Substitutions in a minibinder against a bacterial PTS EIIA type-4 domain-containing protein

The target is a bacterial PTS EIIA type-4 domain-containing protein: MIGIILVSHGNLAKEFAKTLEHIVGPQENFISIGLFPDDDIEEKRKEIQNAVQKVEDNHGVVILTDMFGGTPSNLAHSLLEGQNVEIVAGMNLPLLVQLTRTRKTKSLHEAVLLAQEAGRKYIHIASHALDKSTG

The starting binder, which is the first baseline, is: SREARRHRTILETNKQINIEEEKGELPPDDYEELFFRVAFLQFDPSPANIQEALDFAIENGFSDEVIDLLRQLQ

Predicted structure:
């Protein structure tokens, strides 16, 4: 199955992991990593690289970060060369839920595309929905 | 507790949906739609939301196993 690593500023990744497992049940090959102001960046990069190896199951690994362009994203990017790894920047619960559903049966590339689509699909602006869904 | 049983039944329902999706007898979008409706019942298990999931499952021809599990949530 596809390995999953959440990497975020602070405790965000840990809280996403707890909430996700409440919704869909315990997940295997699934690690959350937080970055804090006093962390050694090189030690954190090694921690992420070790997490990739731990969750790798010959089906690839997806690394999800809290935002595009932050330190979590930059650290994950350093791991792309020579590895079957995809990076998704910006996560929400629908994106993560879809990933848990597809991680056992889809290729890495298909799974991240489906996850991205779900993350976009389930964001609603309530006033816009009323204009179209009340018909 | 009732909440603990509900939590387990929701998880079991989504496990069954995934098992049936591997057979692929229904449109992929229907498996996704029901899975998401059921998953988010962990946060909002109101009678209306449970009924909407059940109605979707019946209308789109989900198995008796899935429908029976959803009825347990009522």

Every structure and binding effect described here is computed rather than measured.

Is the binder variant p.Glu22Leu + p.Glu32Asp + p.Glu33Ser + p.Phe35Glu a poorer binder than the baseline? Yes, it is predicted to be poorer, and is set aside. In the baseline's second helix, Phe35 rests against target Val24, Val97 and Arg101, while Glu32 forms salt bridges with target Arg101 and Lys121. Binder Glu22 and Glu33 only graze the surface. The variant cannot be placed reliably, but putting a charge against two valines is a plausible cost.

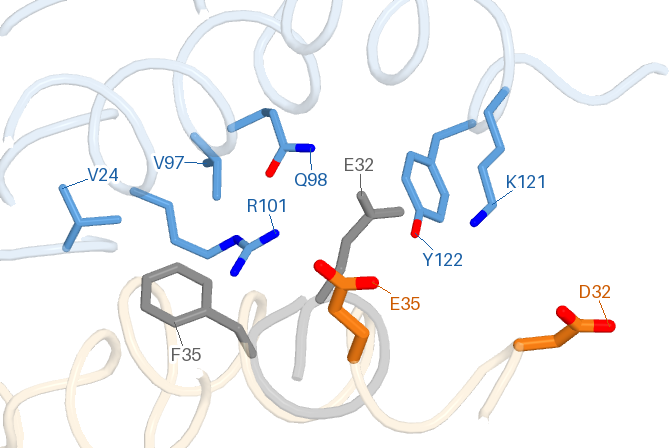
Substitutions p.Glu32Asp + p.Phe35Glu are overlaid on the baseline pose, with old side chains gray, new ones orange, and target residues, including Val97, Arg101 and Lys121, blue. The close-ups each come from a single predicted structure, whose polar contacts are dashed; the description keeps to bonds found in a majority of the models.

How does p.Leu11Glu + p.Glu21Lys + p.Phe35Tyr + p.Phe40His compare with the baseline in affinity? It falls short in the prediction, with no dependable bound structure. In the first helix, binder Leu11 originally touches target Val24 and Gly25, and binder Glu21 pairs with target Arg101. Binder Phe40, in the second helix, meets target Pro94. Three hydrophobic side chains become more polar and a lysine may repel the arginine, so several causes are possible.

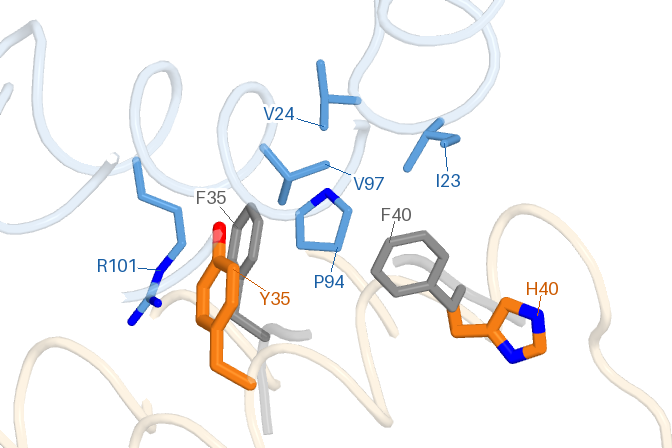
Substitutions p.Phe35Tyr + p.Phe40His appear with target Ile23, Val24, Pro94, Val97 and Arg101.

Does p.Glu32Asp + p.Phe36Met strengthen, weaken or preserve binding? It weakens it, by this estimate. Binder Phe36, in the second helix, covers target Pro94, Val97, Gln98 and Tyr122, and binder Glu32 hydrogen-bonds to that same glutamine. Trimming both may leave too little support in this particular sequence, although the new contacts are too uncertain to confirm it.

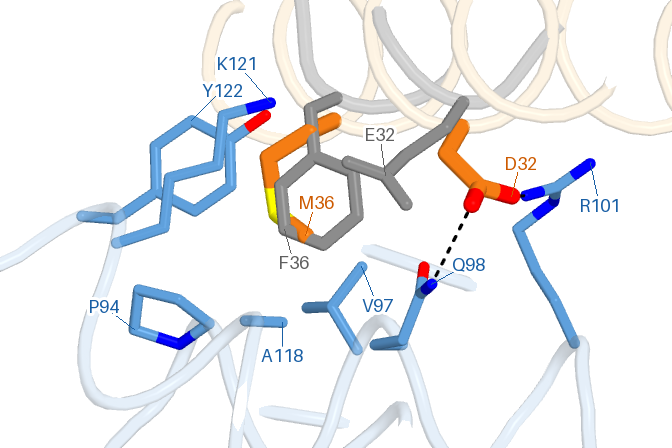
Substitutions p.Glu32Asp + p.Phe36Met appear with target residues including Pro94, Gln98, Arg101 and Tyr122.

Is the design a worse binder after p.Leu11Asp + p.Glu21Gly? Yes, it is predicted to bind worse, and its position on the target is unresolved. Aspartate puts a charge where leucine lay against target Val24, while glycine gives up the salt bridge to target Arg101. Both also favor helices less than the residues they replace, which may add to the cost.

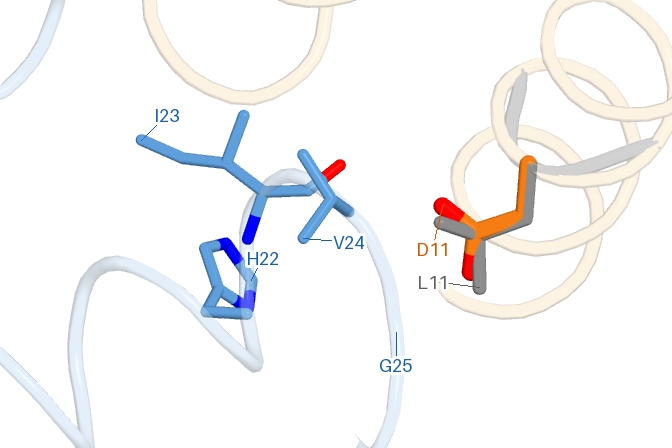
Substitution p.Leu11Asp is overlaid on the baseline pose beside target His22, Ile23, Val24 and Gly25.

What would you expect p.Asn14Leu to do to the strength of binding, if anything? It is predicted to strengthen it, and the variant becomes the baseline. Binder Asn14, in the first helix, has no lasting contact, whereas leucine reaches target Val24. Binder Gln42, in the second helix, also gains a hydrogen bond to the backbone of target Ile23. A nonpolar, helix-friendly side chain probably helps seat the binder here at this stage.

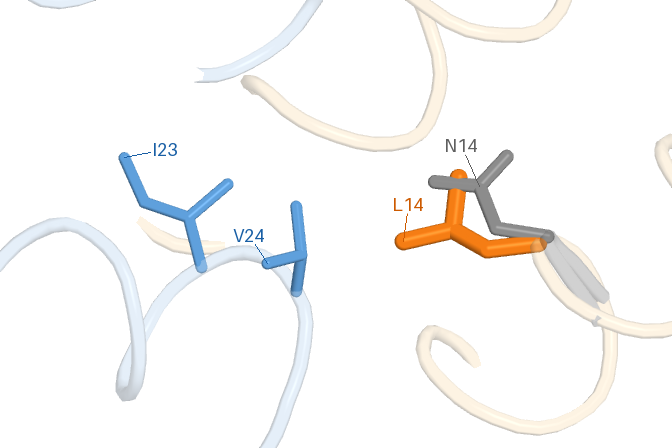
Substitution p.Asn14Leu appears with target Ile23 and Val24.

Does p.Glu21Leu + p.Phe35Leu + p.Phe36Met represent an improvement in binding? No, it is a large predicted regression, and no trustworthy complex emerges. The binder loses an acid that pairs with target Arg101 and both rings that lie over target Val97. All the replacements are hydrophobic, which suggests that hydrophobicity cannot stand in for shape and charge.

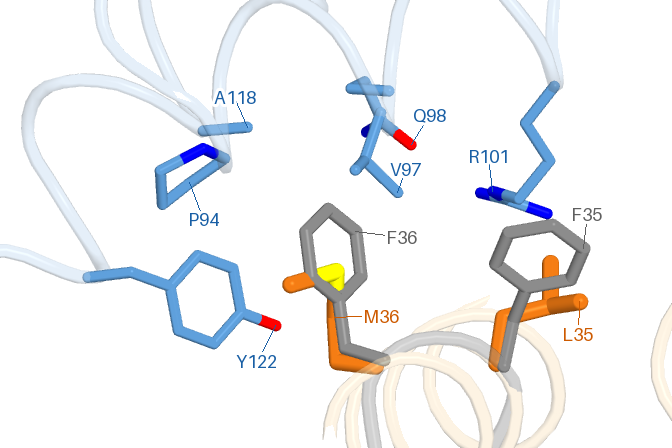
Substitutions p.Phe35Leu + p.Phe36Met are overlaid on the baseline pose near target Pro94, Val97, Arg101 and Tyr122.

Is the p.His7Trp + p.Glu32Thr + p.Phe43Trp variant a poorer binder than the baseline? Yes, it is predicted to be far poorer. In the baseline, first-helix His7 hydrogen-bonds to the backbone of target His22, and second-helix Phe43 leans on target Thr19 and Ile23. Tryptophans may crowd these sites, and threonine cannot keep the salt bridges of binder Glu32. Without a reliable structure, both explanations remain open.

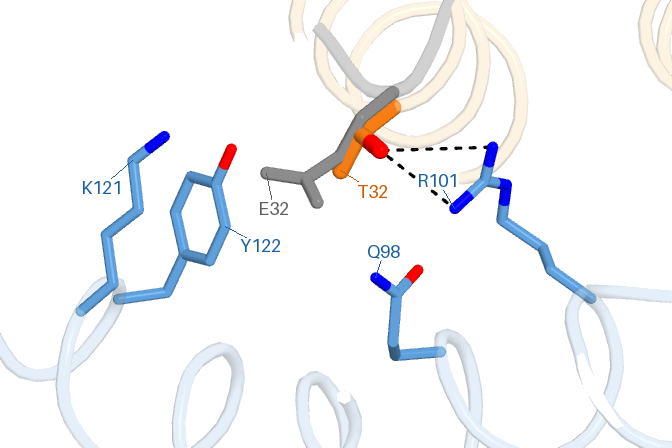
Substitution p.Glu32Thr appears with target Gln98, Arg101, Lys121 and Tyr122.

How does the affinity of p.Glu22Gln + p.Glu33Asp + p.Phe43Leu compare with the baseline's? The predictions match closely, and the baseline stays. Binder Gln22 skims target Thr105 as glutamate did, and binder Asp33 gains a salt bridge to target Lys121. Binder Leu43 keeps target Ile23 but releases Thr19, while binder Leu11 and Leu14 lose target Gly25 and Val24, respectively. The gains and losses may cancel, or each may matter little.

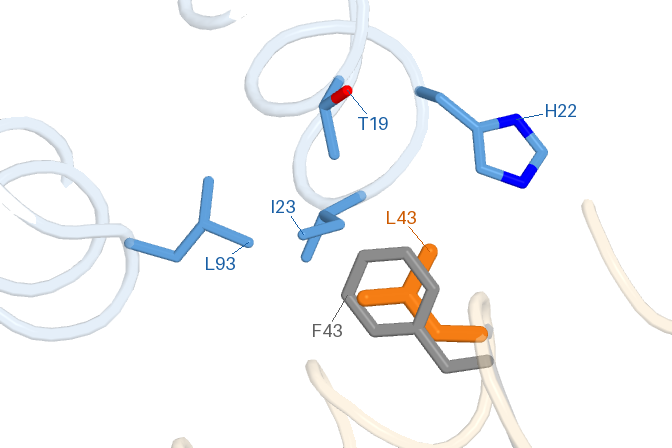
Substitution p.Phe43Leu appears with target Thr19, His22, Ile23 and Leu93.

By your best estimate, does p.Asn18Asp + p.Glu32Asp + p.Phe36Met + p.Phe43Leu strengthen, weaken or preserve binding? It strengthens it, as computed, and all four substitutions are carried forward. In the first helix, Asp18 turns a glancing contact with target Arg101 into a salt bridge. Binder Asp32 keeps target Gln98 and Arg101, while binder Glu33 takes over the bonds to target Lys121 and Tyr122. Binder Met36 still covers target Pro94, Val97 and Tyr122, binder Leu43 holds target Ile23, and binder Phe40 gains target Leu93. The substitutions at 32 and 36 fared worse on their own, so context matters, and the added salt bridge may be part of the difference.

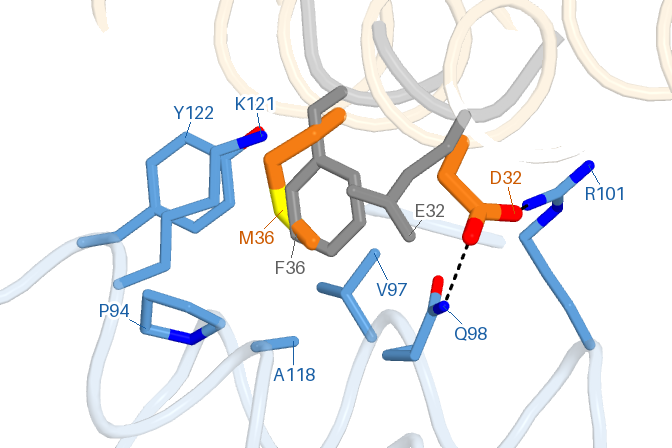
Substitutions p.Glu32Asp + p.Phe36Met are drawn with target residues including Val97, Gln98, Arg101 and Lys121.

Is the design a worse binder after p.Val66Ile? No, it is predicted to bind about the same, and the substitution is not kept. Binder position 66 lies in the fourth helix, where neither of these similar side chains engages the target.

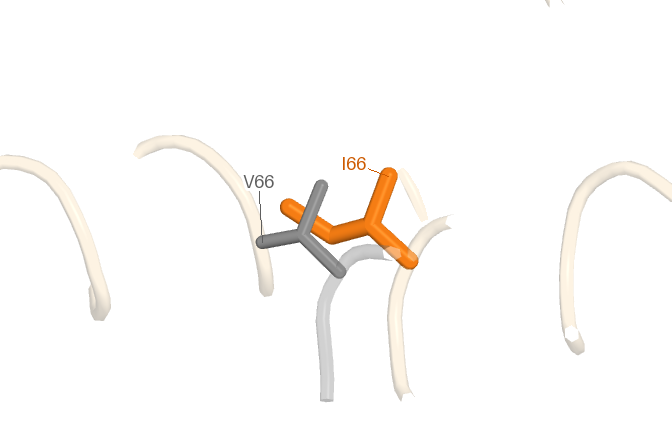
Substitution p.Val66Ile appears with no target residue close enough to draw.

What would you expect p.Asp18Met + p.Asp32Glu + p.Glu33Asp + p.Gln42Gly to do to binding? It is predicted to weaken it greatly. Binder Met18 and Glu32 touch target Arg101 but lack the salt bridges the aspartates made, and Glu32, though it reaches target Lys121, approaches the like charge of target Glu117. Binder Asp33 retains the bonds of its predecessor. Binder Gly42 makes a backbone hydrogen bond to target His22 but has no side chain to lay against Ile23. Lost charge pairing probably contributes.

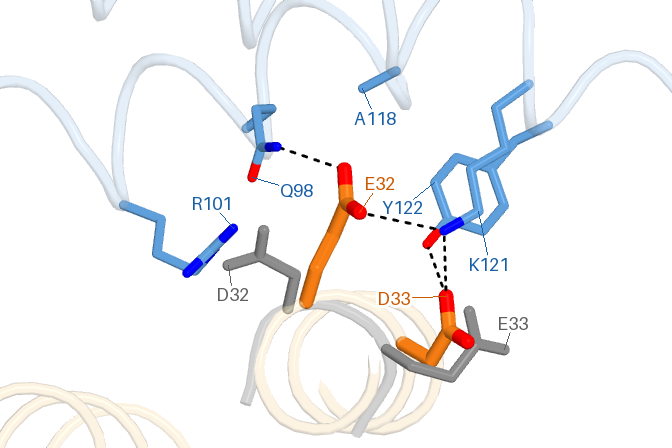
Substitutions p.Asp32Glu + p.Glu33Asp appear with target Gln98, Arg101, Ala118, Lys121 and Tyr122.

Does p.Glu33Asp + p.Phe40Gln represent an improvement in binding? Yes, a predicted improvement, and it becomes the baseline. Binder Asp33 keeps its bonds to target Lys121 and Tyr122, and both it and binder Asp32 add backbone hydrogen bonds to that tyrosine. Binder Asp29 now pairs with target Lys121, and binder Met36 reaches target Gln98. This closer polar network seems to outweigh lost packing: binder Gln40 gives up the ring's contacts with target Ile23, Leu93 and Pro94, and binder Leu14 leaves target Val24.

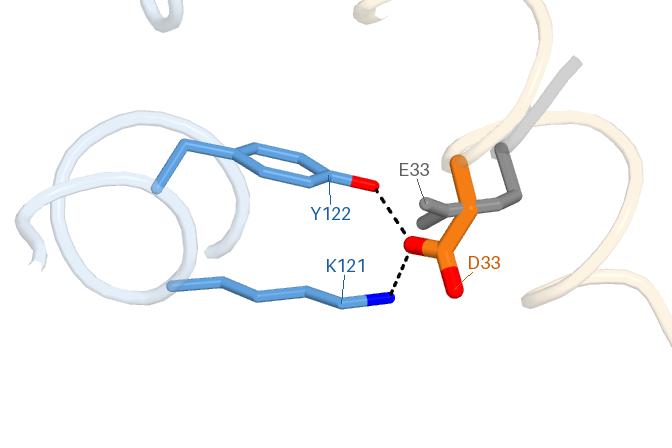
Substitution p.Glu33Asp appears with target Lys121 and Tyr122.

Is the p.Ile17Tyr + p.Phe35Ser variant a poorer binder than the baseline? Yes, far poorer in the prediction, with no settled binding arrangement. Binder Ile17, in the first helix, only brushes target Arg101, whereas binder Phe35 sits against target Val97 and Arg101. Small, polar serine probably leaves that surface uncovered, though the bulky new tyrosine could also interfere.

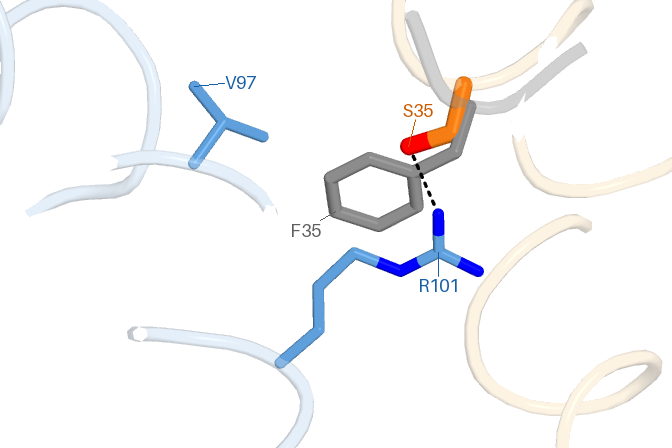
Substitution p.Phe35Ser appears with target Val97 and Arg101.

How does p.Asp18Glu + p.Phe35Tyr + p.Leu43Phe compare with the baseline in affinity? It is predicted to fall far short. The longer binder Glu18 shifts its salt bridge from target Arg101 to Lys104, while binder Tyr35 keeps the phenylalanine's partners. Binder Phe43 adds contact with target Thr19 and His22, but neighboring Gln42 loses its backbone hydrogen bond to that histidine. Extra packing apparently does not repay the displaced polar bonds, and the new hydroxyl may carry a cost too.

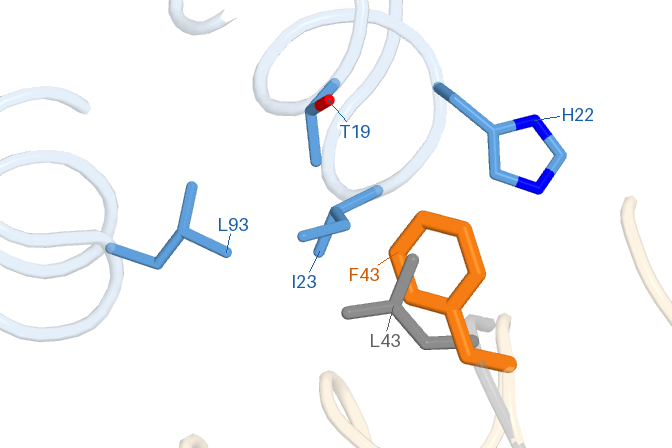
Substitution p.Leu43Phe appears with target Thr19, His22, Ile23 and Leu93.

Does p.Glu21Asp + p.Arg37Met + p.Glu52Lys strengthen, weaken or preserve binding? It strengthens it, by this estimate, and all three substitutions enter the baseline. Binder Asp21 pairs with target Arg101 just as glutamate did. Binder positions 37 and 52, in the second and third helices, have no persistent target partner before or after. The contacts do not explain this gain.

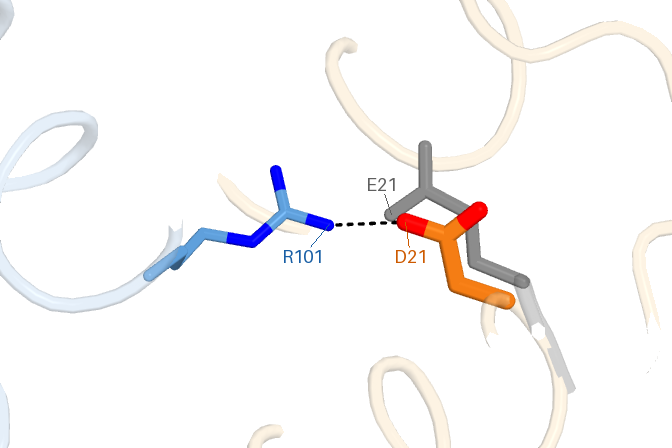
Substitution p.Glu21Asp appears with target Arg101.

Is the design a worse binder after p.Met36Tyr + p.Ala39Leu + p.Gln42Tyr + p.Lys52Glu? Yes, it is predicted to bind far worse. In the baseline, Met36 fits against target Pro94, Val97, Gln98 and Tyr122, Ala39 just reaches target Ile23 and Val97, and Gln42 bonds to target His22 and Ile23. Enlarging all three may overfill this face of the second helix, though the variant yields no credible complex to inspect.

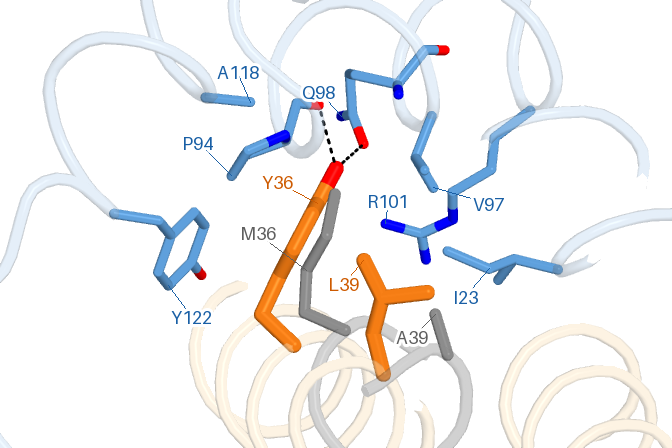
Substitutions p.Met36Tyr + p.Ala39Leu appear with target residues including Ile23, Pro94, Val97 and Tyr122.

What, if anything, would you expect p.Asp18Asn + p.Asp29Lys to do to binding? It is expected to weaken it. Binder Asn18 offers target Arg101 a neutral hydrogen bond in place of a salt bridge. Binder Lys29, in the second helix, loses the pairing with target Lys121, and binder Met36 slips off target Gln98. The result suggests that these basic target residues prefer acidic partners.

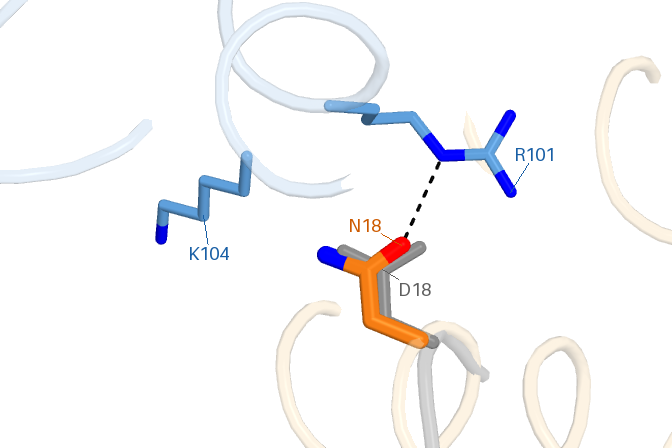
Substitution p.Asp18Asn appears with target Arg101 and Lys104.

Does p.Leu11Pro represent an improvement in binding? No, it is a large predicted regression. The contact with target Val24 disappears, as do the hydrogen bonds from binder His7 and Gln42 to the backbones of target His22 and Ile23, respectively. Proline lacks the amide hydrogen that a helix needs, so distortion of the first helix could explain why the losses spread.

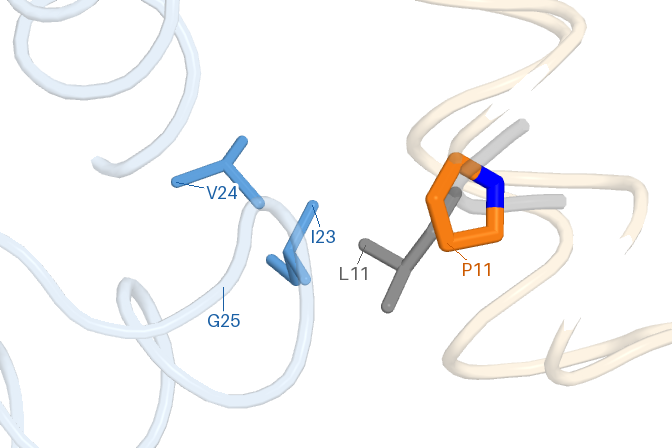
Substitution p.Leu11Pro appears with target Ile23, Val24 and Gly25.

Is the p.Asp33His + p.Gln42Tyr variant a poorer binder than the baseline? Yes, it is predicted to be far poorer, and its placement is uncertain. Histidine removes an acid that bonds to target Lys121 and Tyr122, while tyrosine puts a large ring where glutamine fits beside target His22 and Ile23. Either could be responsible.

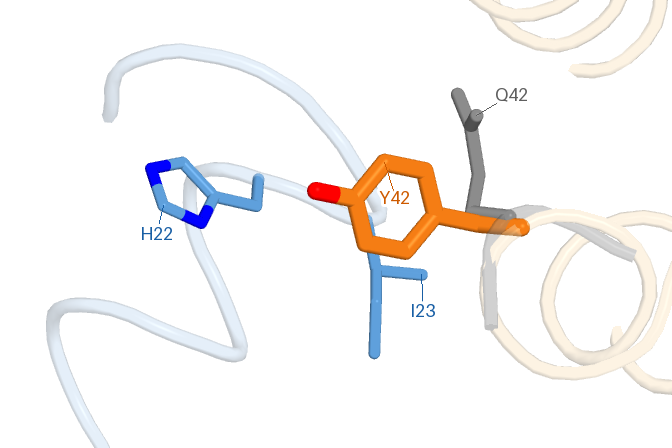
Substitution p.Gln42Tyr appears with target His22 and Ile23.

The best design overall is the baseline established by p.Glu21Asp + p.Arg37Met + p.Glu52Lys, which also carries p.Asn14Leu + p.Asn18Asp + p.Glu32Asp + p.Glu33Asp + p.Phe36Met + p.Phe40Gln + p.Phe43Leu. It is predicted to bind far better than the start, with a confidently modelled interface, and its sequence is: SREARRHRTILETLKQIDIEDEKGELPPDDYDDLFMMVAQLQLDPSPANIQKALDFAIENGFSDEVIDLLRQLQ

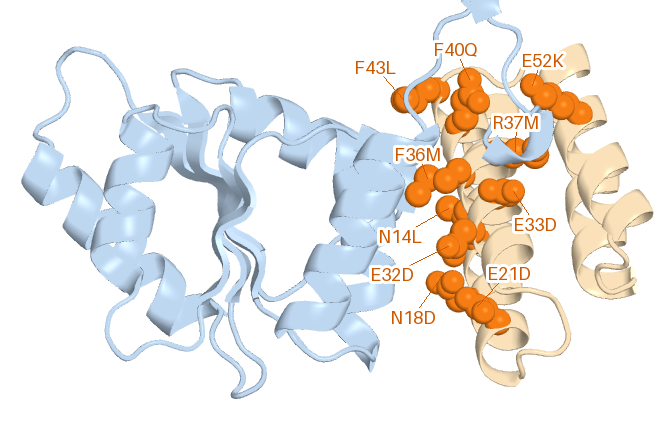
The whole final complex shows the target in pale blue and the binder in pale orange, with side chains that differ from the start as orange spheres.

The predictions favor a binder that meets this target's basic residues with short acids: aspartates at binder positions 18, 21 and 32 for target Arg101, and at 29 and 33 for target Lys121, supported by hydrogen bonds to target Gln98 and Tyr122. They favor nonpolar cover nearby, with binder Phe35 and Met36 over target Val97, binder Leu11 on target Val24 and binder Leu43 on target Ile23. Leucine at binder position 14 helps when introduced, although its contact does not persist. Binder His7 and Gln42 supply hydrogen bonds to the backbone of target His22 and Ile23.

The predictions disfavor proline or an acid at binder position 11, removal or reversal of the interface's negative charges, and extra bulk around positions 39, 42 and 43. Every variant that replaces binder Phe35 or Gln42 also fares worse. Most of these preferences are inferred from substitutions made together, so they are best applied with the surrounding sequence in mind.